# Interface edits in a minibinder against a Vagococcus ribonuclease HI family protein

## The starting design and its footprint

The starting design was a helical minibinder of 89 residues, modelled with helices 1 and 3 against the strands of a ribonuclease HI family protein from Vagococcus. All structures and binding effects described here were computed, and none was measured.

Target sequence: MLKIYIDASTKGNPGPSGLGLLYIIDDQQVQMALPASVMSNHEAEFLALQTALEFAIEKNWHHQTTYVYSDSKVVVQTIDKQYTHNKIFKPYLIKIEHLLQKFPIIFIQWLPEAKNKGADNLARQGLAKKLKQKELL

Starting binder sequence: DERKRRRRVLRLLQRGLKFVLEVLFGEDGDDDDDDDEIVDRVRRHVARVAAEAREILRESSPNGPLREIISKIIDEFIPEALELIRERQ

Modelled complex:
């Protein structure tokens, strides 16, 4: 069984962003804190989901029952409806739907931010990496 | 067919888990619910969802390759839902 907790952190809206990805697989935990470009907070949450699924497929972890938890109602509802009017979200939805087809068994669920602190901390670390990159340039 | 039954079970479990999360962690602003009543309501809902999923499974061929996979999915759902109850507390 694979559990994935995702979150994003953005300074401003739009602004520089960070992604937090927490994987729990059998006896192991894999943590990722990734810098991301300037985007809105909602776009960053879609990117976090897309990136999480891409990495799981790259690691060949997608053949087991997978639970993905996000504190973004916008992301979870958009994936559940399989539809968005938003021009910015539409490319993410198309890509995510393609990625989801590679998972035999996957559940994408909402979780409140207070219960998603591991991924939140990683997202804040990812943002800090992005901000440090700007300082060094 | 059995692929359609698998999809029915997955949708049922997806909705069941969504309900569990909304009841345990929902942001409706109503504070008058007792924690023991909330947990008991969630446990009953998990039992009902699992029973309904097993009913769908009984409609499938005993020799079908998807029957064992679907049974495993149902059995993995119950511990995950109960883990969420522990995480509330």
């Amino acid at each position: 069984m694979l559990k994935i907790y995702i979150d994003a952190s953005t300074k401003g809206n739009p602004g520089p962003s960070g992604l937090g990805l927490l994987y729990i697989i059998d006896d192991q935990q894999v943590q990722m804190a990734l810098p991301a470009s300037v985007m809105s907070n909602h776009e960053a949450e879609f990117l976090a989901l897309q990136t999480a699924l891409e990495f799981a497929i790259e690691k060949n972890w997608h053949h087991q029952t997978t639970y993905v938890y996000s504190d973004s109602k916008v992301v979870v509802q958009t994936i559940d409806k399989q539809y968005t009017h938003n021009k910015i979200f539409k490319p993410y939805l198309i890509k995510i739907e393609h990625l989801l087809q590679k998972f035999p068994i996957i559940f994408i669920q909402w979780l409140p931010e207070a219960k998603n602190k591991g991924a939140d901390n990683l997202a804040r670390q990812g943002l800090a990496k992005k901000l440090k990159q700007k300082e060094l340039l | 067919d059995e692929r359609k039954r698998r999809r029915r079970v997955l949708r049922l479990l997806q909705r069941g888990l969504k309900f569990v999360l909304e009841v345990l962690f929902g942001e409706d602003g109503d504070d008058d619910d007792d924690d023991d009543e909330i947990v008991d309501r969630v446990r009953r809902h998990v039992a009902r969802v699992a029973a309904e999923a097993r009913e769908i499974l009984r409609e499938s061929s005993p020799n079908g390759p998807l029957r064992e996979i679907i049974s495993k999915i149902i059995d993995e759902f119950i511990p995950e839902a109960l883990e969420l109850i522990r995480e509330r507390q």

On binder helix 1, Leu10, Leu13 and Gln14 lay against target Phe107, and Gln14 hydrogen-bonded to target Gln109 and the Ile108 backbone. Binder Leu17 and Leu21 continued across target Gln109, and Phe25 rested on target Leu111, Pro112 and Lys115. On helix 3, Ile73 met target Ile105, Glu76 hydrogen-bonded to target Thr65, and Glu80 engaged target Lys3, Tyr67 and Tyr69.

Each round edited the binder and compared the variant with the parent, the best design up to that point.

## The two contact helices

In round 1, p.Leu21Phe + p.Glu76Leu sharply lowered predicted binding. Leu21 had leaned on target Gln109 and Glu76 had bonded to target Thr65, but the variant could not be placed reliably. Either the added bulk or the missing polar group may have been responsible.

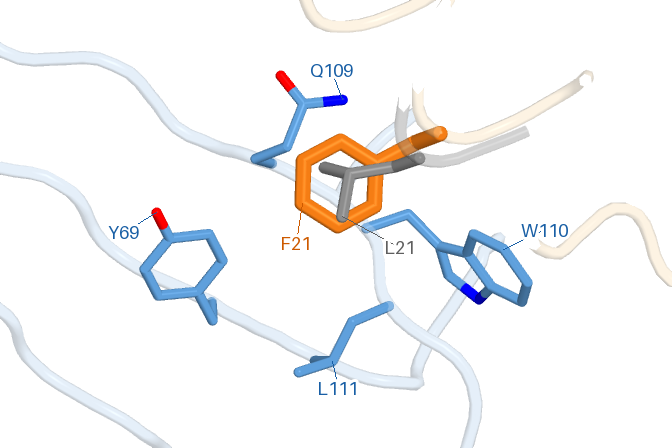
p.Leu21Phe near target Tyr69, Gln109, Trp110 and Leu111, with the old side chain gray, the new one orange and target residues blue. In every panel, a dashed line is a polar contact in that particular model; only those that persist from model to model count as bonds in the text.

Round 2 tested p.Leu84His, and the predicted consequence was a large loss. Leu84, on helix 3, had only grazed target Tyr69. No dependable complex emerged with histidine, leaving no contacts to explain the result.

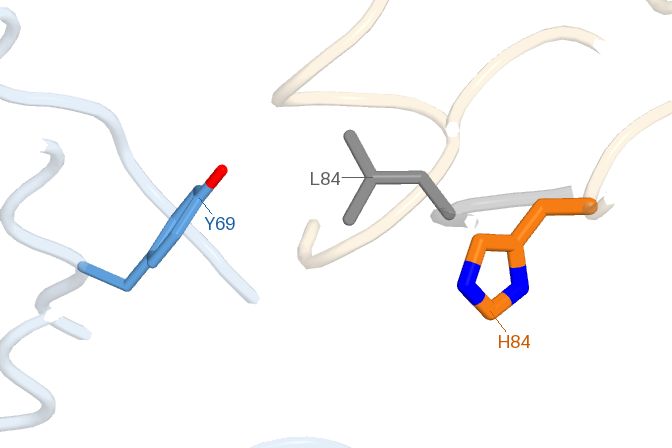
p.Leu84His, laid onto the parent's pose, beside target Tyr69.

The p.Pro79Glu variant of round 3 was predicted to bind better and became the parent. Neither residue held a steady target contact, although binder Leu10 gained packing on target Ile105. Removing a proline from helix 3 may have helped indirectly by regularizing the helix.

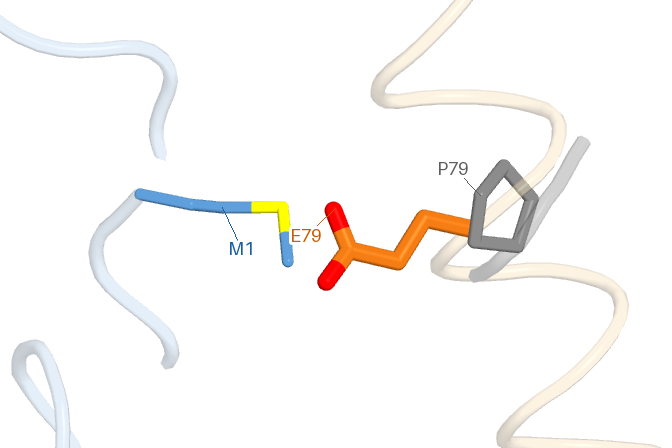
p.Pro79Glu near target Met1.

After p.Gln14His in round 4, the computed affinity was higher, and the edit was retained. Histidine kept the packing on target Phe107 and the bonds to Gln109, while trading the bond to the Ile108 backbone for one to target Asp80. Its ring apparently suited a site with both aromatic and acidic neighbours.

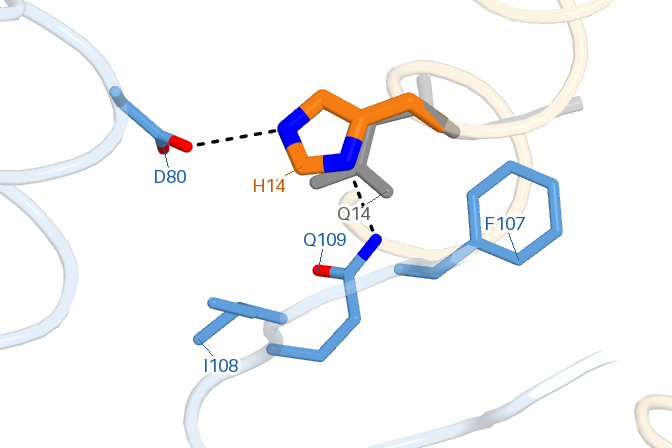
p.Gln14His among target Asp80, Phe107, Ile108 and Gln109.

## The helix 3 glutamates and the end of helix 1

With p.Glu80Thr in round 5, the modelled complex seemed much more loosely bound. Threonine still touched target Tyr67 but lost the Lys3 salt bridge and Tyr69 hydrogen bond, and binder Phe25 left target Leu111. Binder Glu83 picked up target Lys3, evidently without making up the loss.

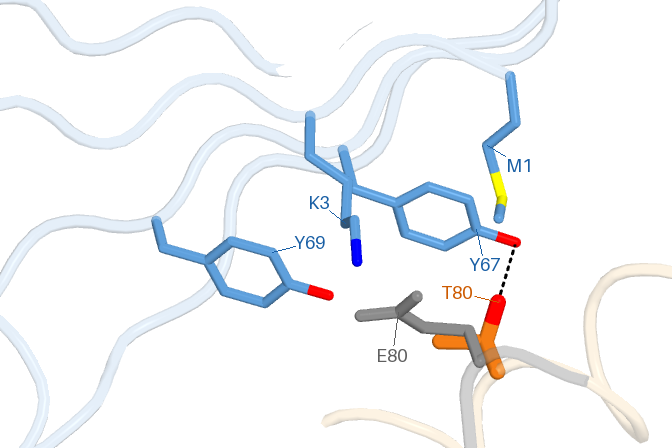
p.Glu80Thr facing target Lys3, Tyr67 and Tyr69.

In round 6, p.Glu76Tyr lowered predicted binding. The ring lay against target Met1 and Thr65, but the hydrogen bond to Thr65 was gone. Added surface seemed a poor exchange for that polar contact.

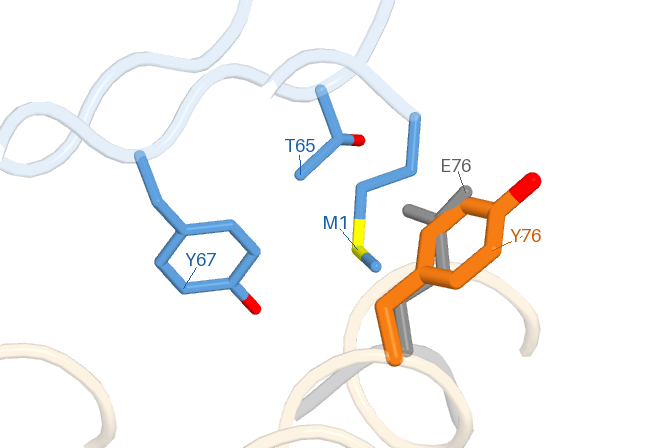
p.Glu76Tyr beside target Met1, Thr65 and Tyr67.

Round 7 combined p.Phe25Tyr + p.Glu80Ser, for a large predicted loss. Tyr25 kept target Pro112 and Lys115 but not Leu111. Serine, like threonine, retained only target Tyr67, with binder Glu83 again pairing with target Lys3. The edit at position 80 could have sufficed, so the cost of tyrosine remained unresolved.

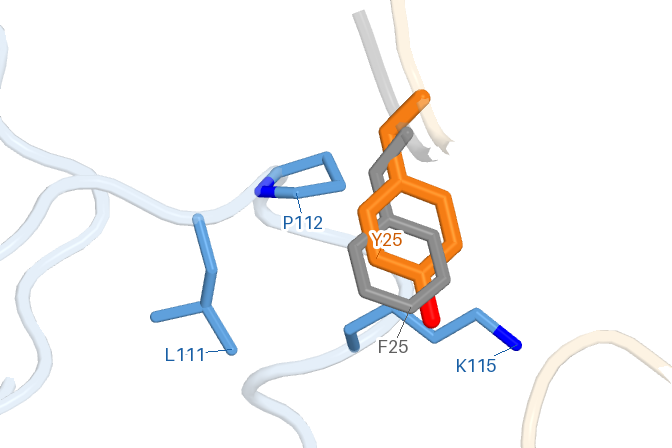
p.Phe25Tyr against target Leu111, Pro112 and Lys115.

## The patch around target Ile105 and Phe107

The p.Leu13Ala variant of round 8 was predicted to bind less well than the parent. Alanine still touched target Phe107, but a methyl group presumably covered less of the ring. New packing of binder Ile69 and Lys72 on target Ile105 did not compensate.

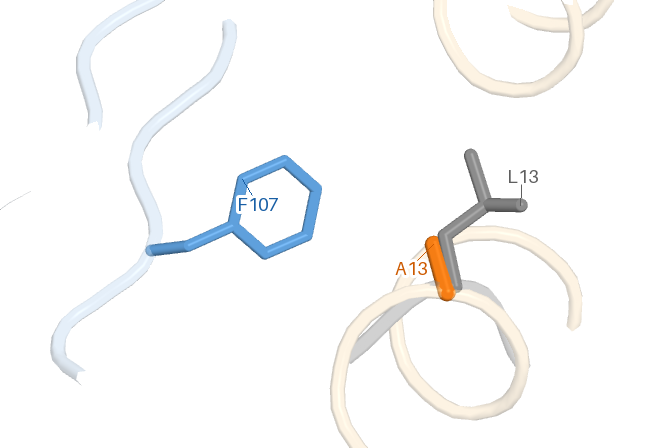
p.Leu13Ala beside target Phe107.

After p.Leu13Phe + p.His14Asn in round 9, the expected affinity was lower. Both new residues contacted target Phe107, and asparagine preserved the bonds to Gln109 but not to target Asp80. That missing bond was a plausible cause, though the larger residue at position 13 may have contributed.

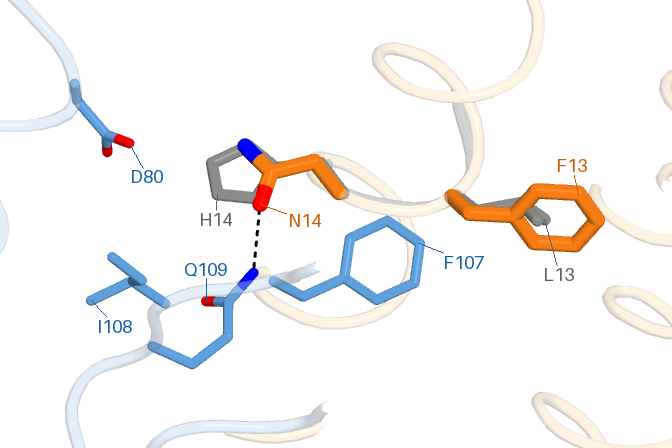
p.Leu13Phe + p.His14Asn with target Asp80, Phe107, Ile108 and Gln109.

With p.Ile69Leu in round 10, the modelled complex seemed about as tightly bound, and the parent was kept. Isoleucine had only brushed target Ile105 and leucine made no lasting contact, so little appeared to be at stake.

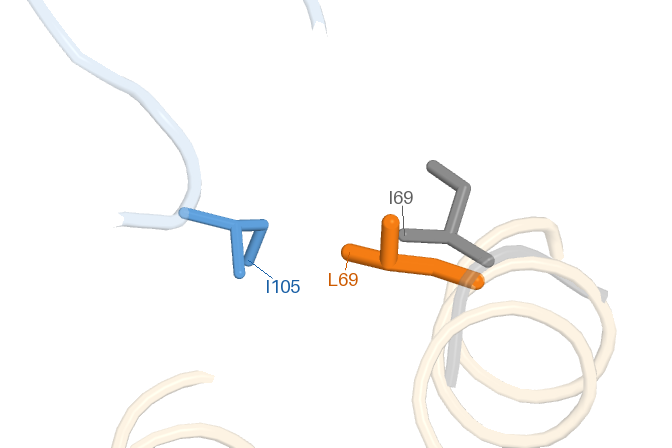
p.Ile69Leu near target Ile105.

## The target's strand face and its rim

In round 11, p.Glu80Asp greatly reduced predicted binding, and no reliable arrangement was found. Aspartate kept the charge on a side chain one methylene shorter, suggesting that engaging target Lys3 and Tyr69 also required reach.

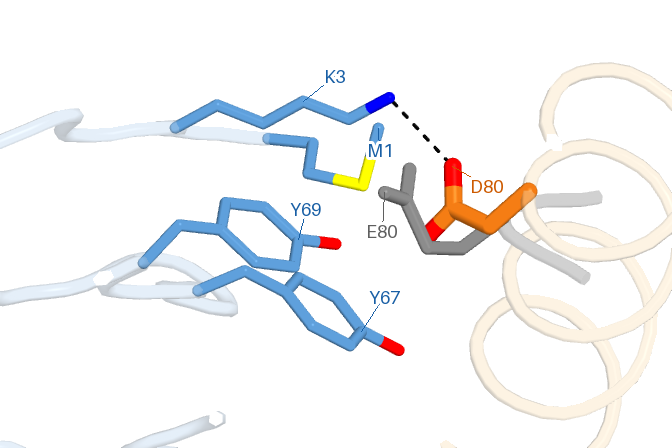
p.Glu80Asp facing target Lys3, Tyr67 and Tyr69.

Round 12 tested p.Gly26Ala, which made essentially no predicted difference and was not retained. The glycine, in the loop after helix 1, had scarcely met target Trp110, and alanine formed no stable contact.

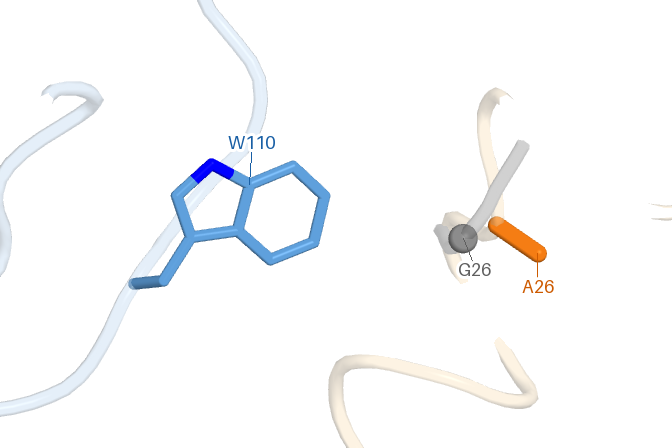
p.Gly26Ala near target Trp110.

The p.Leu13Pro variant of round 13 was predicted to be a far weaker binder and could not be positioned with confidence. Proline lacks a backbone amide hydrogen and probably distorted helix 1 where leucine had covered target Phe107.

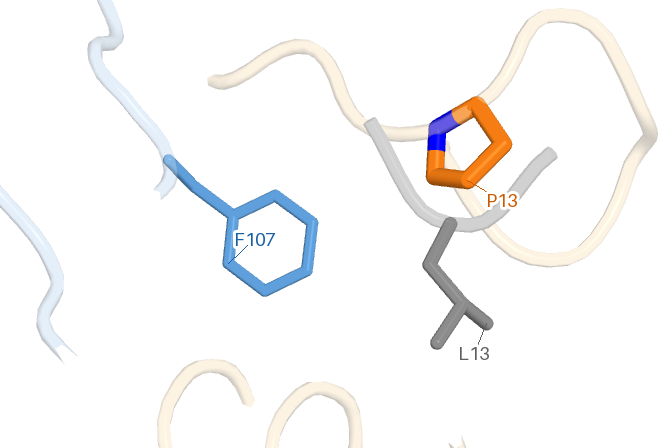
p.Leu13Pro, laid onto the parent's pose, beside target Phe107.

After p.Leu17Tyr + p.Glu76Asp in round 14, the computed affinity was much lower. Tyr17 kept target Tyr67 and Gln109 and added packing and a hydrogen bond to Tyr69. Asp76 retained the bond to target Thr65 and touched Met1. These richer contacts did not explain the decline, and neither edit was isolated.

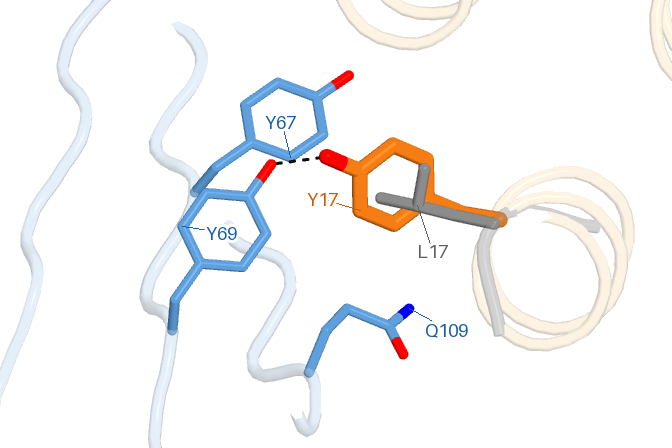
p.Leu17Tyr among target Tyr67, Tyr69 and Gln109.

With p.Leu84His, revisited in round 15, the modelled complex seemed more tightly bound, and the edit was retained. Histidine packed against and hydrogen-bonded to target Tyr69, which leucine had hardly reached. Binder Glu76 also gained target Met1 and Glu83 gained target Lys3, while Glu87 lost its backbone bond to target Lys115. Unlike in round 2, the parent carried Glu79 and His14, so the benefit apparently depended on that background.

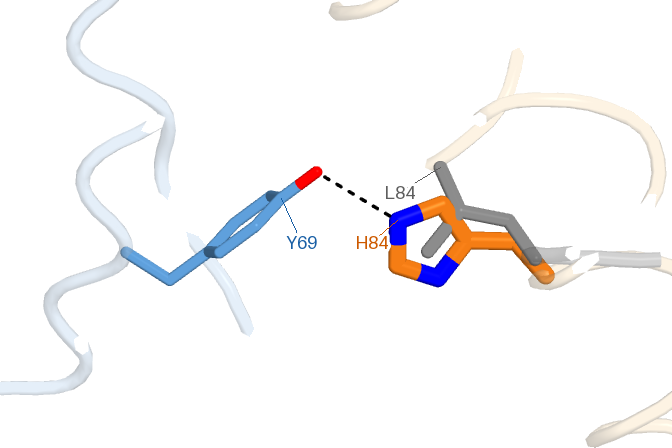
p.Leu84His beside target Tyr69.

In round 16, p.Glu80Val strongly lowered predicted binding and yielded no trustworthy complex. Short and nonpolar, valine could offer neither a charge to target Lys3 nor a hydrogen bond to Tyr69.

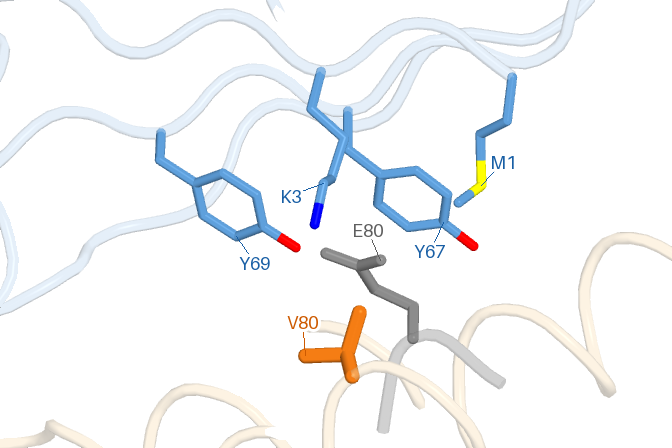
p.Glu80Val, laid onto the parent's pose, facing target Lys3, Tyr67 and Tyr69.

## Helix 1 from target Asp80 to Lys115

Round 17 tested p.Phe25Met, and the predicted loss was large. Like tyrosine earlier, methionine reached target Pro112 and Lys115 but missed Leu111, suggesting that the plain phenyl ring fitted this patch best. Binder His14 also lost target Asp80, and Glu83 lost target Lys3.

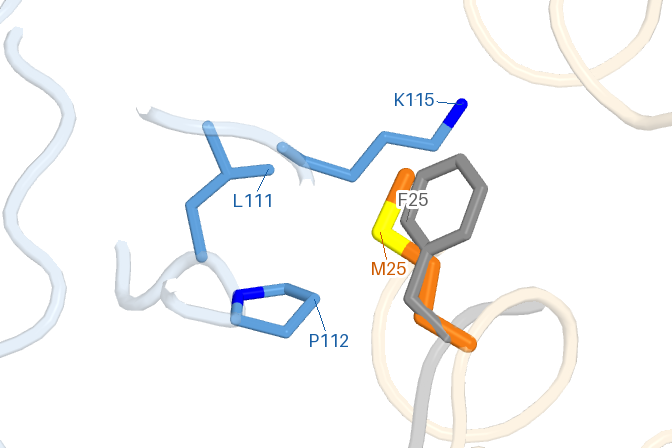
p.Phe25Met against target Leu111, Pro112 and Lys115.

The p.His14Met variant of round 18 was predicted to bind far less well. Methionine kept the packing on target Phe107 but none of the bonds to target Asp80 or Gln109, and binder Phe25 slipped off target Leu111. Packing alone seemed insufficient here.

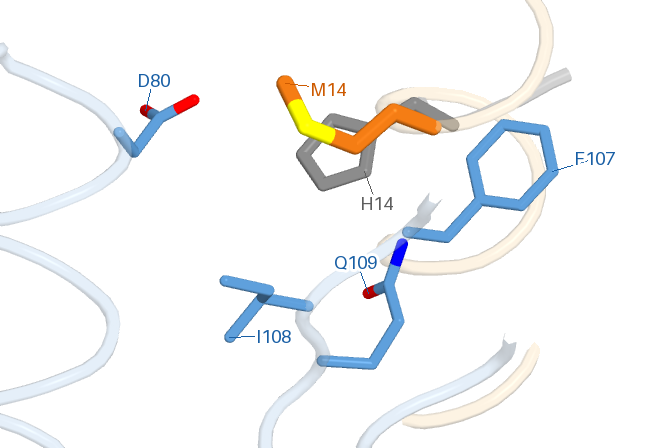
p.His14Met among target Asp80, Phe107, Ile108 and Gln109.

After p.Lys18Arg + p.Ile73Val in round 19, the predicted affinity was higher, and both edits were retained. Lysine had only skirted target Asp80 and Gln109. Arginine, with its broad guanidinium group, formed a salt bridge to target Asp80, bonded to the Ile108 backbone, and both bonded to and packed against Gln109. Val73 kept target Ile105 and added Phe107, and binder Glu87 regained target Lys115. The gain could not be assigned to either edit alone.

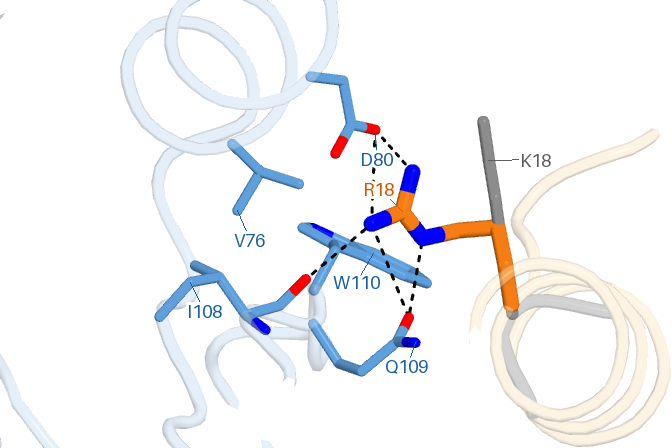
p.Lys18Arg with target Asp80, Ile108, Gln109 and Trp110.

## The resulting interface

The best design carried p.Gln14His + p.Lys18Arg + p.Ile73Val + p.Pro79Glu + p.Leu84His. It had a confidently modelled interface and was predicted to bind far better than the start.

Final binder sequence: DERKRRRRVLRLLHRGLRFVLEVLFGEDGDDDDDDDEIVDRVRRHVARVAAEAREILRESSPNGPLREIISKVIDEFIEEALEHIRERQ

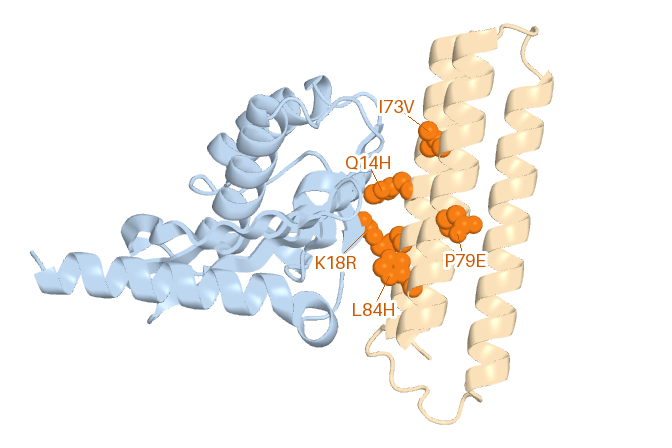
The final complex, with the target pale blue, the binder pale orange and side chains that differ from the start as orange spheres.

Overall, the predictions favored nonpolar binder residues over target Ile105 and Phe107 (Leu10, Leu13 and Val73), leucines at 17 and 21 across target Gln109, and Phe25 on target Leu111, Pro112 and Lys115. Toward target Asp80 and Gln109, they favored the hydrogen-bonding His14 and, as part of a paired edit, the cationic Arg18. On binder helix 3, they favored the full length and charge of Glu80 for target Lys3 and Tyr69, Glu76 for target Thr65, and His84 for target Tyr69 once Glu79 and His14 were present.

They disfavored proline at binder positions 13 and 79, alanine at 13, methionine at 14 or 25, tyrosine at 76, and every replacement tried for binder Glu80. Conservative edits at peripheral positions 26 and 69 offered no predicted advantage.